Shaping an antibody Fv against a Bacteroidota anti-sigma factor antagonist

This site on an anti-sigma factor antagonist from Bacteroidota poses a mixed chemical problem. Its helices expose leucine, isoleucine and methionine close to serines and acidic side chains, so an antibody must cover greasy surface while finding partners for the polar groups it buries. All structures here are modeled, and every effect on binding is a prediction rather than a measurement.

Target sequence: MQIEQLPNGEKEHLRLSLRGELDALTAPKLYEEISRLVQERPGLQKITLHCRDLVYLSSAGAGILLMCMDNFAPKGITLELAEVQPEVYNILDLLGLTKLMSVSHA

Starting Fv: VH: EVQLVESGAEVKKPGSSVKVSCMASGGSPHSLWKSWVRQAPGQGLEWMGGITPVSGKANYAQKFQGRVTITADASTSTVYMELSSLRSEDTAVYYCARKTLVFSPVIIFDMEVVWGQGTTVTVSS VL: QSALTQPASLSGSPGQSITISCSGSSSDIKDGYELSWYQQHPGKAPKLIIYDNKFRPSGVSDRLSGSKSGTTASLTISGLQAEDEADYYCSSLDSSRPYVFGGGTKLTVL

Backbone model:
Amino acid sequence: MQIEQLPNGEKEHLRLSLRGELDALTAPKLYEEISRLVQERPGLQKITLHCRDLVYLSSAGAGILLMCMDNFAPKGITLELAEVQPEVYNILDLLGLTKLMSVSHA
Amino acid sequence: EVQLVESGAEVKKPGSSVKVSCMASGGSPHSLWKSWVRQAPGQGLEWMGGITPVSGKANYAQKFQGRVTITADASTSTVYMELSSLRSEDTAVYYCARKTLVFSPVIIFDMEVVWGQGTTVTVSS
Amino acid sequence: QSALTQPASLSGSPGQSITISCSGSSSDIKDGYELSWYQQHPGKAPKLIIYDNKFRPSGVSDRLSGSKSGTTASLTISGLQAEDEADYYCSSLDSSRPYVFGGGTKLTVL
Repeated sequence: MQIEQLPNGEKEHLRLSLRGELDALTAPKLYEEISRLVQERPGLQKITLHCRDLVYLSSAGAGILLMCMDNFAPKGITLELAEVQPEVYNILDLLGLTKLMSVSHA
Repeated sequence: EVQLVESGAEVKKPGSSVKVSCMASGGSPHSLWKSWVRQAPGQGLEWMGGITPVSGKANYAQKFQGRVTITADASTSTVYMELSSLRSEDTAVYYCARKTLVFSPVIIFDMEVVWGQGTTVTVSS
Repeated sequence: QSALTQPASLSGSPGQSITISCSGSSSDIKDGYELSWYQQHPGKAPKLIIYDNKFRPSGVSDRLSGSKSGTTASLTISGLQAEDEADYYCSSLDSSRPYVFGGGTKLTVL
């Protein structure tokens, strides 16, 4: 899986592009990268994961997204997913994440 | 050590309902979902439905749609399964199961599924 | 309606390797869908042994391995031991039918 920080000009808003698969192999890498970026950015308020090229989501991947949300909420940081492909959206919806965070379609 | 403790065995008449509880004992780690799975005597495992405790979103197997209701009480770490309009083929052991992403000192991230002890429900006239 | 198909029974000798298959439709076992394996000894609750196609939970022997190709998933147990005698279930997370179990495979170690 590839994680790329997208430029947007706002220091309160972090935008990341996710490409490939979010599973038990890649979920720890995503968590570590996001946690590092959060620690480096005092005043961060929102993280958007751009999922246009994210083609697979496992239960471990969904678990990492929940862990990110739980760890960031006390810091005033909201997590959202954008451009989510239909199959990944359906898994997020099945697991209830669409009720907990903003998830928009591709 | 975390355990799931289910309510005790039940004997029911056809047409009645049963409500089985499942409570987490010990720690309450981050939970992805909780499921109810049943197993009739000598038969395989059958998924009935599940719930995401954080959001309260429930999903049901088509076979049980309209007869099963799964609810969660986050304050007591308890999940409930109610099955209505019971018939003899509903005689089974009913398991709850919880899938959780867990930190391990040896492995940064791990997936764990913990099962309750099973609740025997017997439906007889 | 699709189902996960497993052989009803398999047997092997101590020390051998055995592979249990799990076949389904492309909506149950296609690339991009998570598949798990459970072991159940008589009178016990099931135990997760493989998740997300190939990963082992902590405490599961490295003699057990999982793979998935096309519409078929496989559980391989190497170095068979008496304790491996159990029922084995594959299970998939499927957006059209959330969570389905295969019919189960009874493994006998002779």

Numbering runs sequentially along each chain, not by an antibody scheme. Antibody residues are labeled VH or VL, and all others belong to the target. Each design is compared with the parent sequence, the best one so far.

The first design changes VH Val54 to Trp and VL Asp52 to Trp. The valine rests on Leu100, and the aspartate hydrogen-bonds to Tyr56 and Ser58 while lying near the like charge of Asp23. Predicted binding is greatly reduced. The complex cannot be modeled reliably, so crowding by either tryptophan is only a guess.

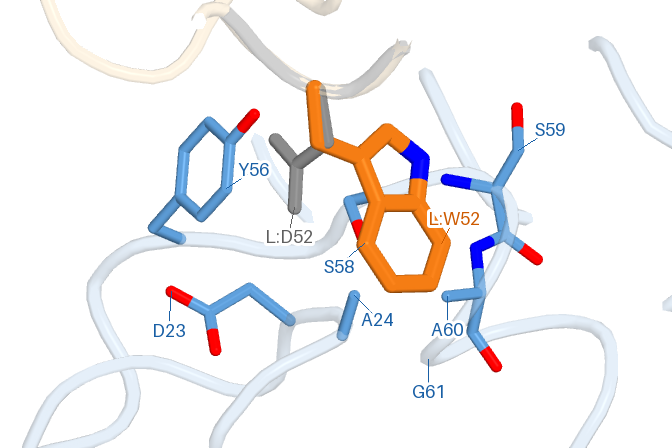
VL Asp52 to Trp is laid onto the parent pose near target Asp23, Tyr56 and Ser58, with the old side chain gray, the new one orange and target residues blue. The close-ups each come from a single predicted structure, whose polar contacts are dashed; some don't hold up in repeat predictions, and the text doesn't count them.

The next design combines VH Phe109 to Leu with VL Glu34 to Asp. The phenylalanine, in CDR-H3, spans Pro28, Tyr31, Ile64 and Met67, while the glutamate, in CDR-L1, hydrogen-bonds to both the backbone and side chain of Ser59. This design ranks worse. Leucine reaches only Ala24 and Pro28, and aspartate loses the bond to the Ser59 backbone, plausibly because it is one carbon shorter.

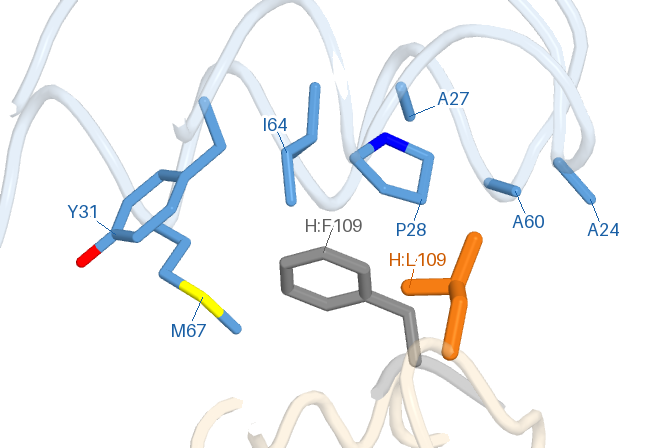
VH Phe109 to Leu is shown with target Ala24, Pro28, Tyr31, Ile64 and Met67.

Within CDR-L1, VL Gly32 to Ile accompanies VL Glu34 to Ser. The glycine only grazes Tyr56, whereas the glutamate holds Ser59. The predicted effect is strongly negative. Isoleucine adds little contact, and serine bonds to the backbone of Ser59 but not its hydroxyl. The missing carboxylate is the likelier cause, though the pair does not isolate it.

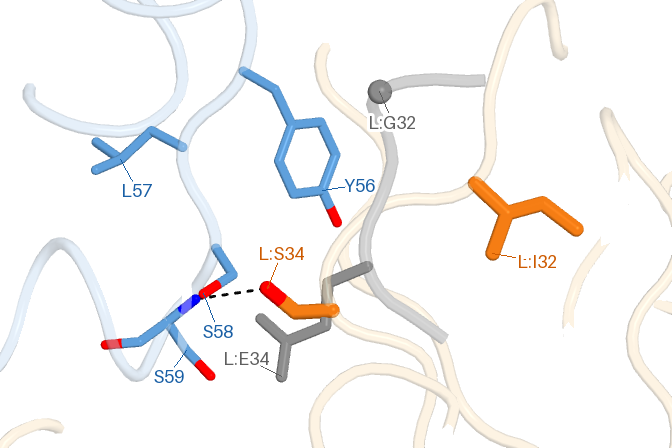
VL Glu34 to Ser and VL Gly32 to Ile appear beside target Tyr56, Ser58 and Ser59.

Now VH Val54 to Leu, at the Leu100 contact, is paired with VH Phe109 to Leu, which removes the ring spanning Pro28, Tyr31, Ile64 and Met67. Predicted binding is essentially unchanged. VH Leu54 still meets Leu100, and VH Leu109 again settles on Ala24 and Pro28. Tolerance of that leucine here suggests that VL Asp34 caused the earlier loss.

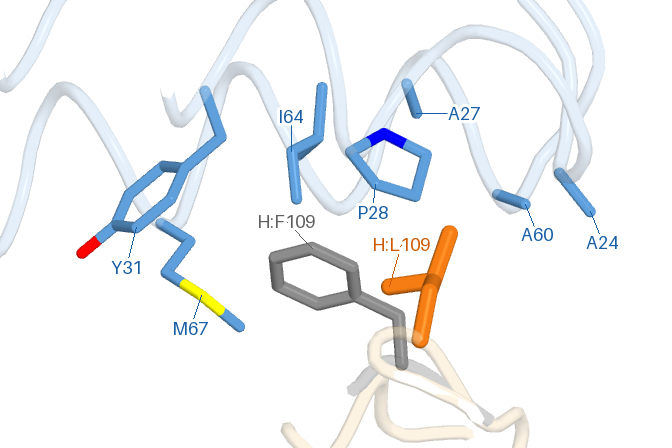
VH Phe109 to Leu is drawn against target Ala24, Pro28, Tyr31 and Ile64.

Another design makes VH Leu32 to Tyr and VH Ser55 to Thr. The leucine covers Ser59 and Gly63, and the serine touches Gly96, Lys99 and Leu100. It ranks about level with the parent sequence. Tyrosine moves to Leu66 and threonine keeps Lys99 and Leu100, while neighboring CDR-H2 packing thins. Gains and losses may cancel.

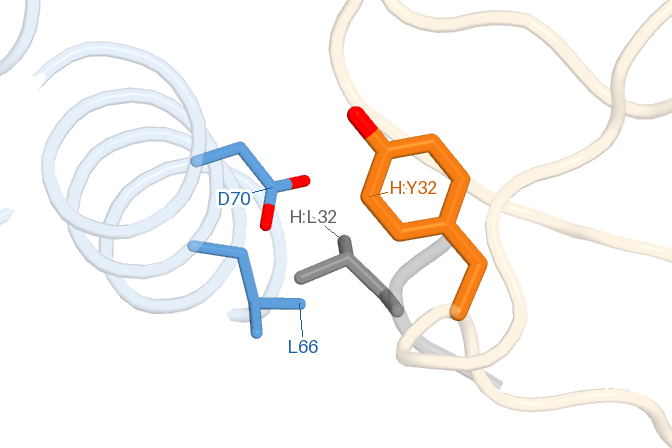
VH Leu32 to Tyr is shown near target Leu66 and Asp70, with the old binder laid onto the new pose.

VL Glu34 to Arg and VL Asp52 to Leu replace the acids that hydrogen-bond to Tyr56, Ser58 and Ser59. The design underperforms badly in silico, and no dependable pose emerges. Reversing one charge and removing the other probably deprives these hydroxyls of their acceptors.

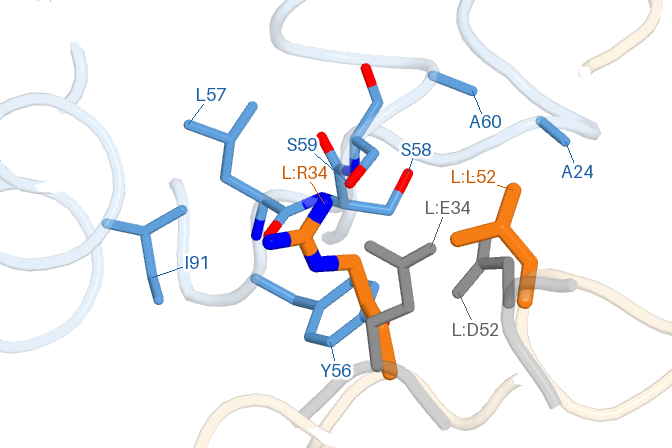
VL Glu34 to Arg and VL Asp52 to Leu are overlaid on the parent pose beside target Tyr56, Ser58 and Ser59.

Next come VL Gly32 to Phe and VL Tyr33 to Asp, where the glycine skims Tyr56 and the tyrosine leans on Glu87. The predicted effect is neutral. Phenylalanine contacts both Tyr56 and Glu87 while aspartate hardly engages, so one ring seems to stand in for the other.

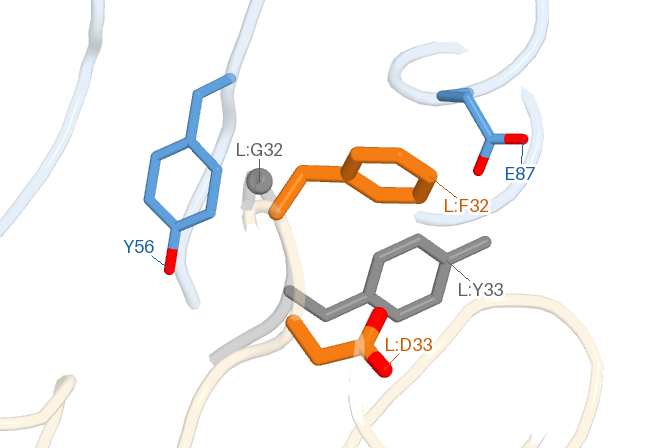
VL Gly32 to Phe and VL Tyr33 to Asp are shown with target Tyr56 and Glu87.

VH Lys99 to Ser is tried with VL Leu93 to Val. The lysine just brushes Ser59, and the leucine sits against Ile91 and Leu94. Predicted binding is reduced. Serine makes no stable contact, and valine scarcely reaches the hydrophobic pair. Either shortening could be responsible.

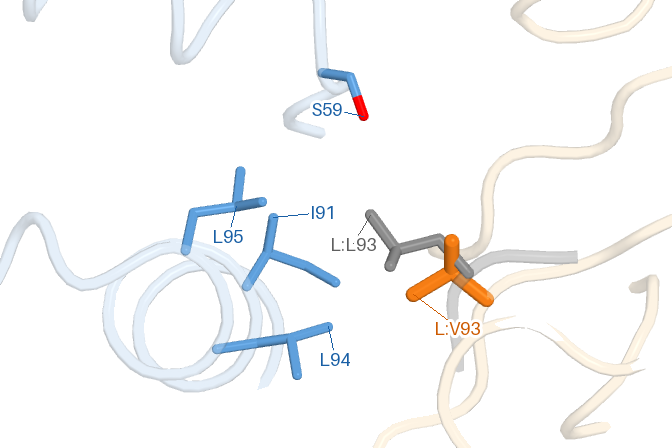
VL Leu93 to Val is drawn with target Ile91, Leu94 and Leu95.

The following design introduces VH Leu101 to Phe and VL Pro98 to Gly. The leucine lies over Gly63, Ile64 and Met67, and the proline meets Leu94. This design ranks better, and both substitutions enter the parent sequence. Phenylalanine covers Ser59, Ala60 and Gly63, small residues that plausibly leave room for a flat ring. Glycine nearly releases Leu94, while nearby VL Ser95 gains Ile91. The credit cannot be divided between the substitutions.

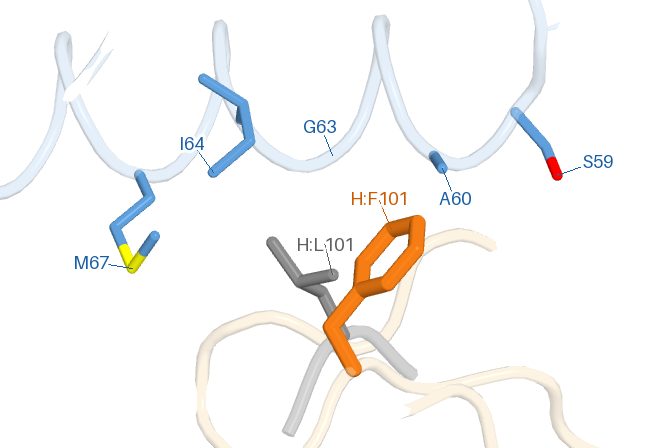
VH Leu101 to Phe appears against target Ser59, Ala60, Gly63, Ile64 and Met67.

On this parent sequence, VH Thr52 to Asn joins VL Asp52 to Glu. The threonine hydrogen-bonds to the Leu95 backbone, and the aspartate to Tyr56, Ser58 and the Ala24 backbone. Predicted binding is about the same, and neither is kept. Asparagine preserves its bond, and glutamate trades Tyr56 for the Ala60 backbone, so similar polar groups appear to do similar work.

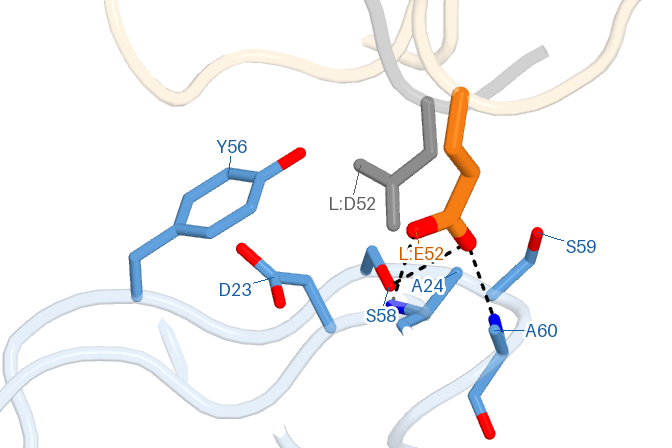
VL Asp52 to Glu is shown among target Asp23, Ala24, Tyr56, Ser58 and Ala60.

VH Phe109 to Val comes with VL Gly32 to Met. The phenylalanine now touches Ala24, Pro28 and Ala60, and the glycine still grazes Tyr56. The pair underperforms in silico. Valine loses Pro28, methionine finds no lasting partner, and VL Asp52 lets go of Ala24. Valine may be too short for this patch.

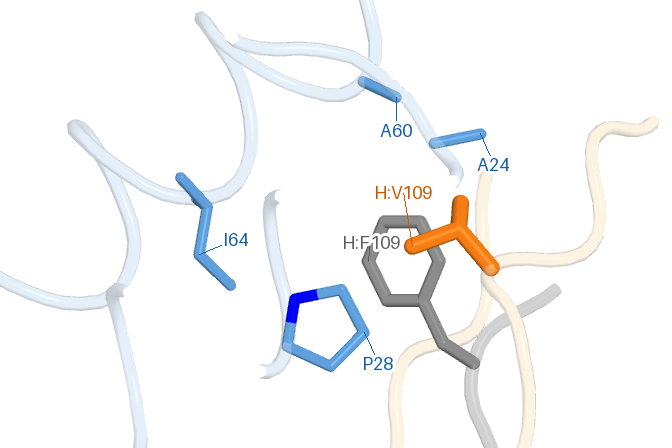
VH Phe109 to Val is drawn with target Ala24, Pro28, Ala60 and Ile64.

Consider VH Phe103 to Tyr with VL Gly32 to Val. The phenylalanine contacts only Met67, and the glycine lies at the edge of Tyr56. Predicted binding is improved, and both are carried forward. Tyrosine keeps Met67, adds Pro28 and Tyr31, and hydrogen-bonds to Glu32, while valine reaches Glu87. The new hydroxyl may anchor the ring, although the valine could contribute too.

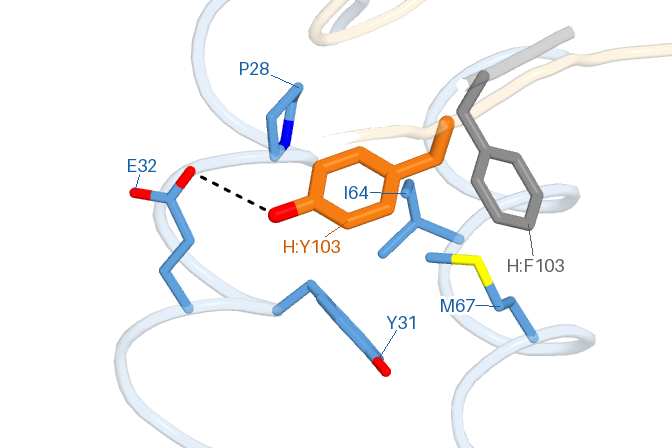
VH Phe103 to Tyr is shown with target Pro28, Tyr31, Glu32 and Met67.

VH His30 to Val is then combined with VL Glu34 to Asp. The histidine has no consistent contact, and the glutamate still grips the backbone and hydroxyl of Ser59. The design ranks far worse. Valine stays out of contact, aspartate again misses the Ser59 backbone, and a salt bridge from VL Lys30 to Glu87 disappears. The recurring pattern suggests that the acid's length matters.

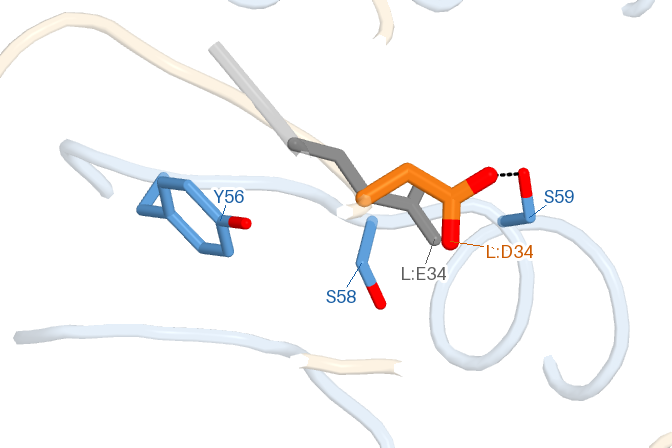
VL Glu34 to Asp appears beside target Tyr56, Ser58 and Ser59.

VH Leu32 to Thr and VL Gly98 to Phe alter a leucine resting on Gly63 and a glycine that scarcely meets Leu94. The predicted effect is negative. Phenylalanine gains Leu94, but threonine loses contact and VH Phe101 leaves Met67. Poorer coverage of that helix may outweigh the gain.

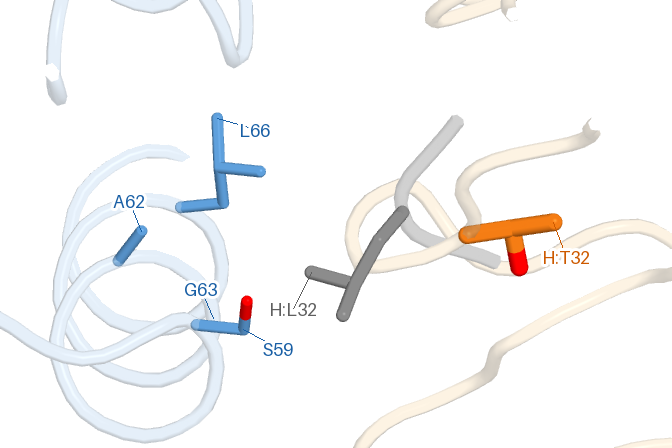
VH Leu32 to Thr is drawn near target Ser59, Ala62, Gly63 and Leu66.

In CDR-H3, VH Phe101 to Tyr is paired with VH Phe109 to Leu. The first ring covers Gly63 and Met67, and the second Pro28, Ala60 and Ile64. Predicted binding is reduced. Tyrosine forms hydrogen bonds to Ser59 and Ala60 but gives up Met67, and leucine loses Pro28. VH Trp33 and VH Met111 also leave Ser59, so the new bonds may not repay the lost packing.

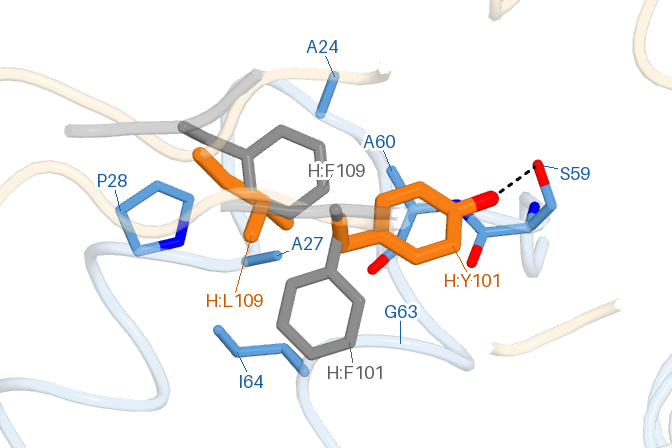
VH Phe101 to Tyr and VH Phe109 to Leu are shown with target Pro28, Ser59, Ala60, Gly63 and Ile64.

The best design overall carries VH Leu101 to Phe, VH Phe103 to Tyr, VL Gly32 to Val and VL Pro98 to Gly. It ranks far better than the start, and its interface is predicted with confidence.

Final Fv: VH: EVQLVESGAEVKKPGSSVKVSCMASGGSPHSLWKSWVRQAPGQGLEWMGGITPVSGKANYAQKFQGRVTITADASTSTVYMELSSLRSEDTAVYYCARKTFVYSPVIIFDMEVVWGQGTTVTVSS VL: QSALTQPASLSGSPGQSITISCSGSSSDIKDVYELSWYQQHPGKAPKLIIYDNKFRPSGVSDRLSGSKSGTTASLTISGLQAEDEADYYCSSLDSSRGYVFGGGTKLTVL

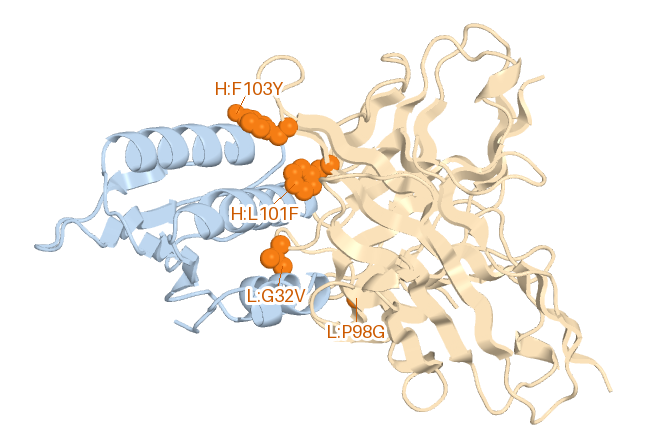
The final complex is shown with the target pale blue, the binder pale orange and the side chains that differ from the start as orange spheres.

The predictions favor a binder that offers acids to the target's hydroxyls and aromatic rings to its helices. VL Glu34 appears to have the reach that Ser59 needs, and every design replacing it ranks worse. VL position 52 accepts Asp or Glu beside Ser58. In CDR-H3, the favored set is VH Phe101 over Gly63 and Met67, VH Tyr103 bonded to Glu32, and VH Phe109 against Pro28, Ala60 and Ile64, though leucine there is tolerated in one pairing. VH Leu32 and VL Leu93 complete the hydrophobic cover, with VL Val32 and VL Gly98 alongside.

Because the substitutions come in pairs, individual preferences remain inferences. With that caution, the predictions argue against shortening or reversing the acid at VL position 34, putting hydrophobic bulk at VL position 52, shrinking the side chains that cover the helices, or trading their packing for extra hydrogen bonds.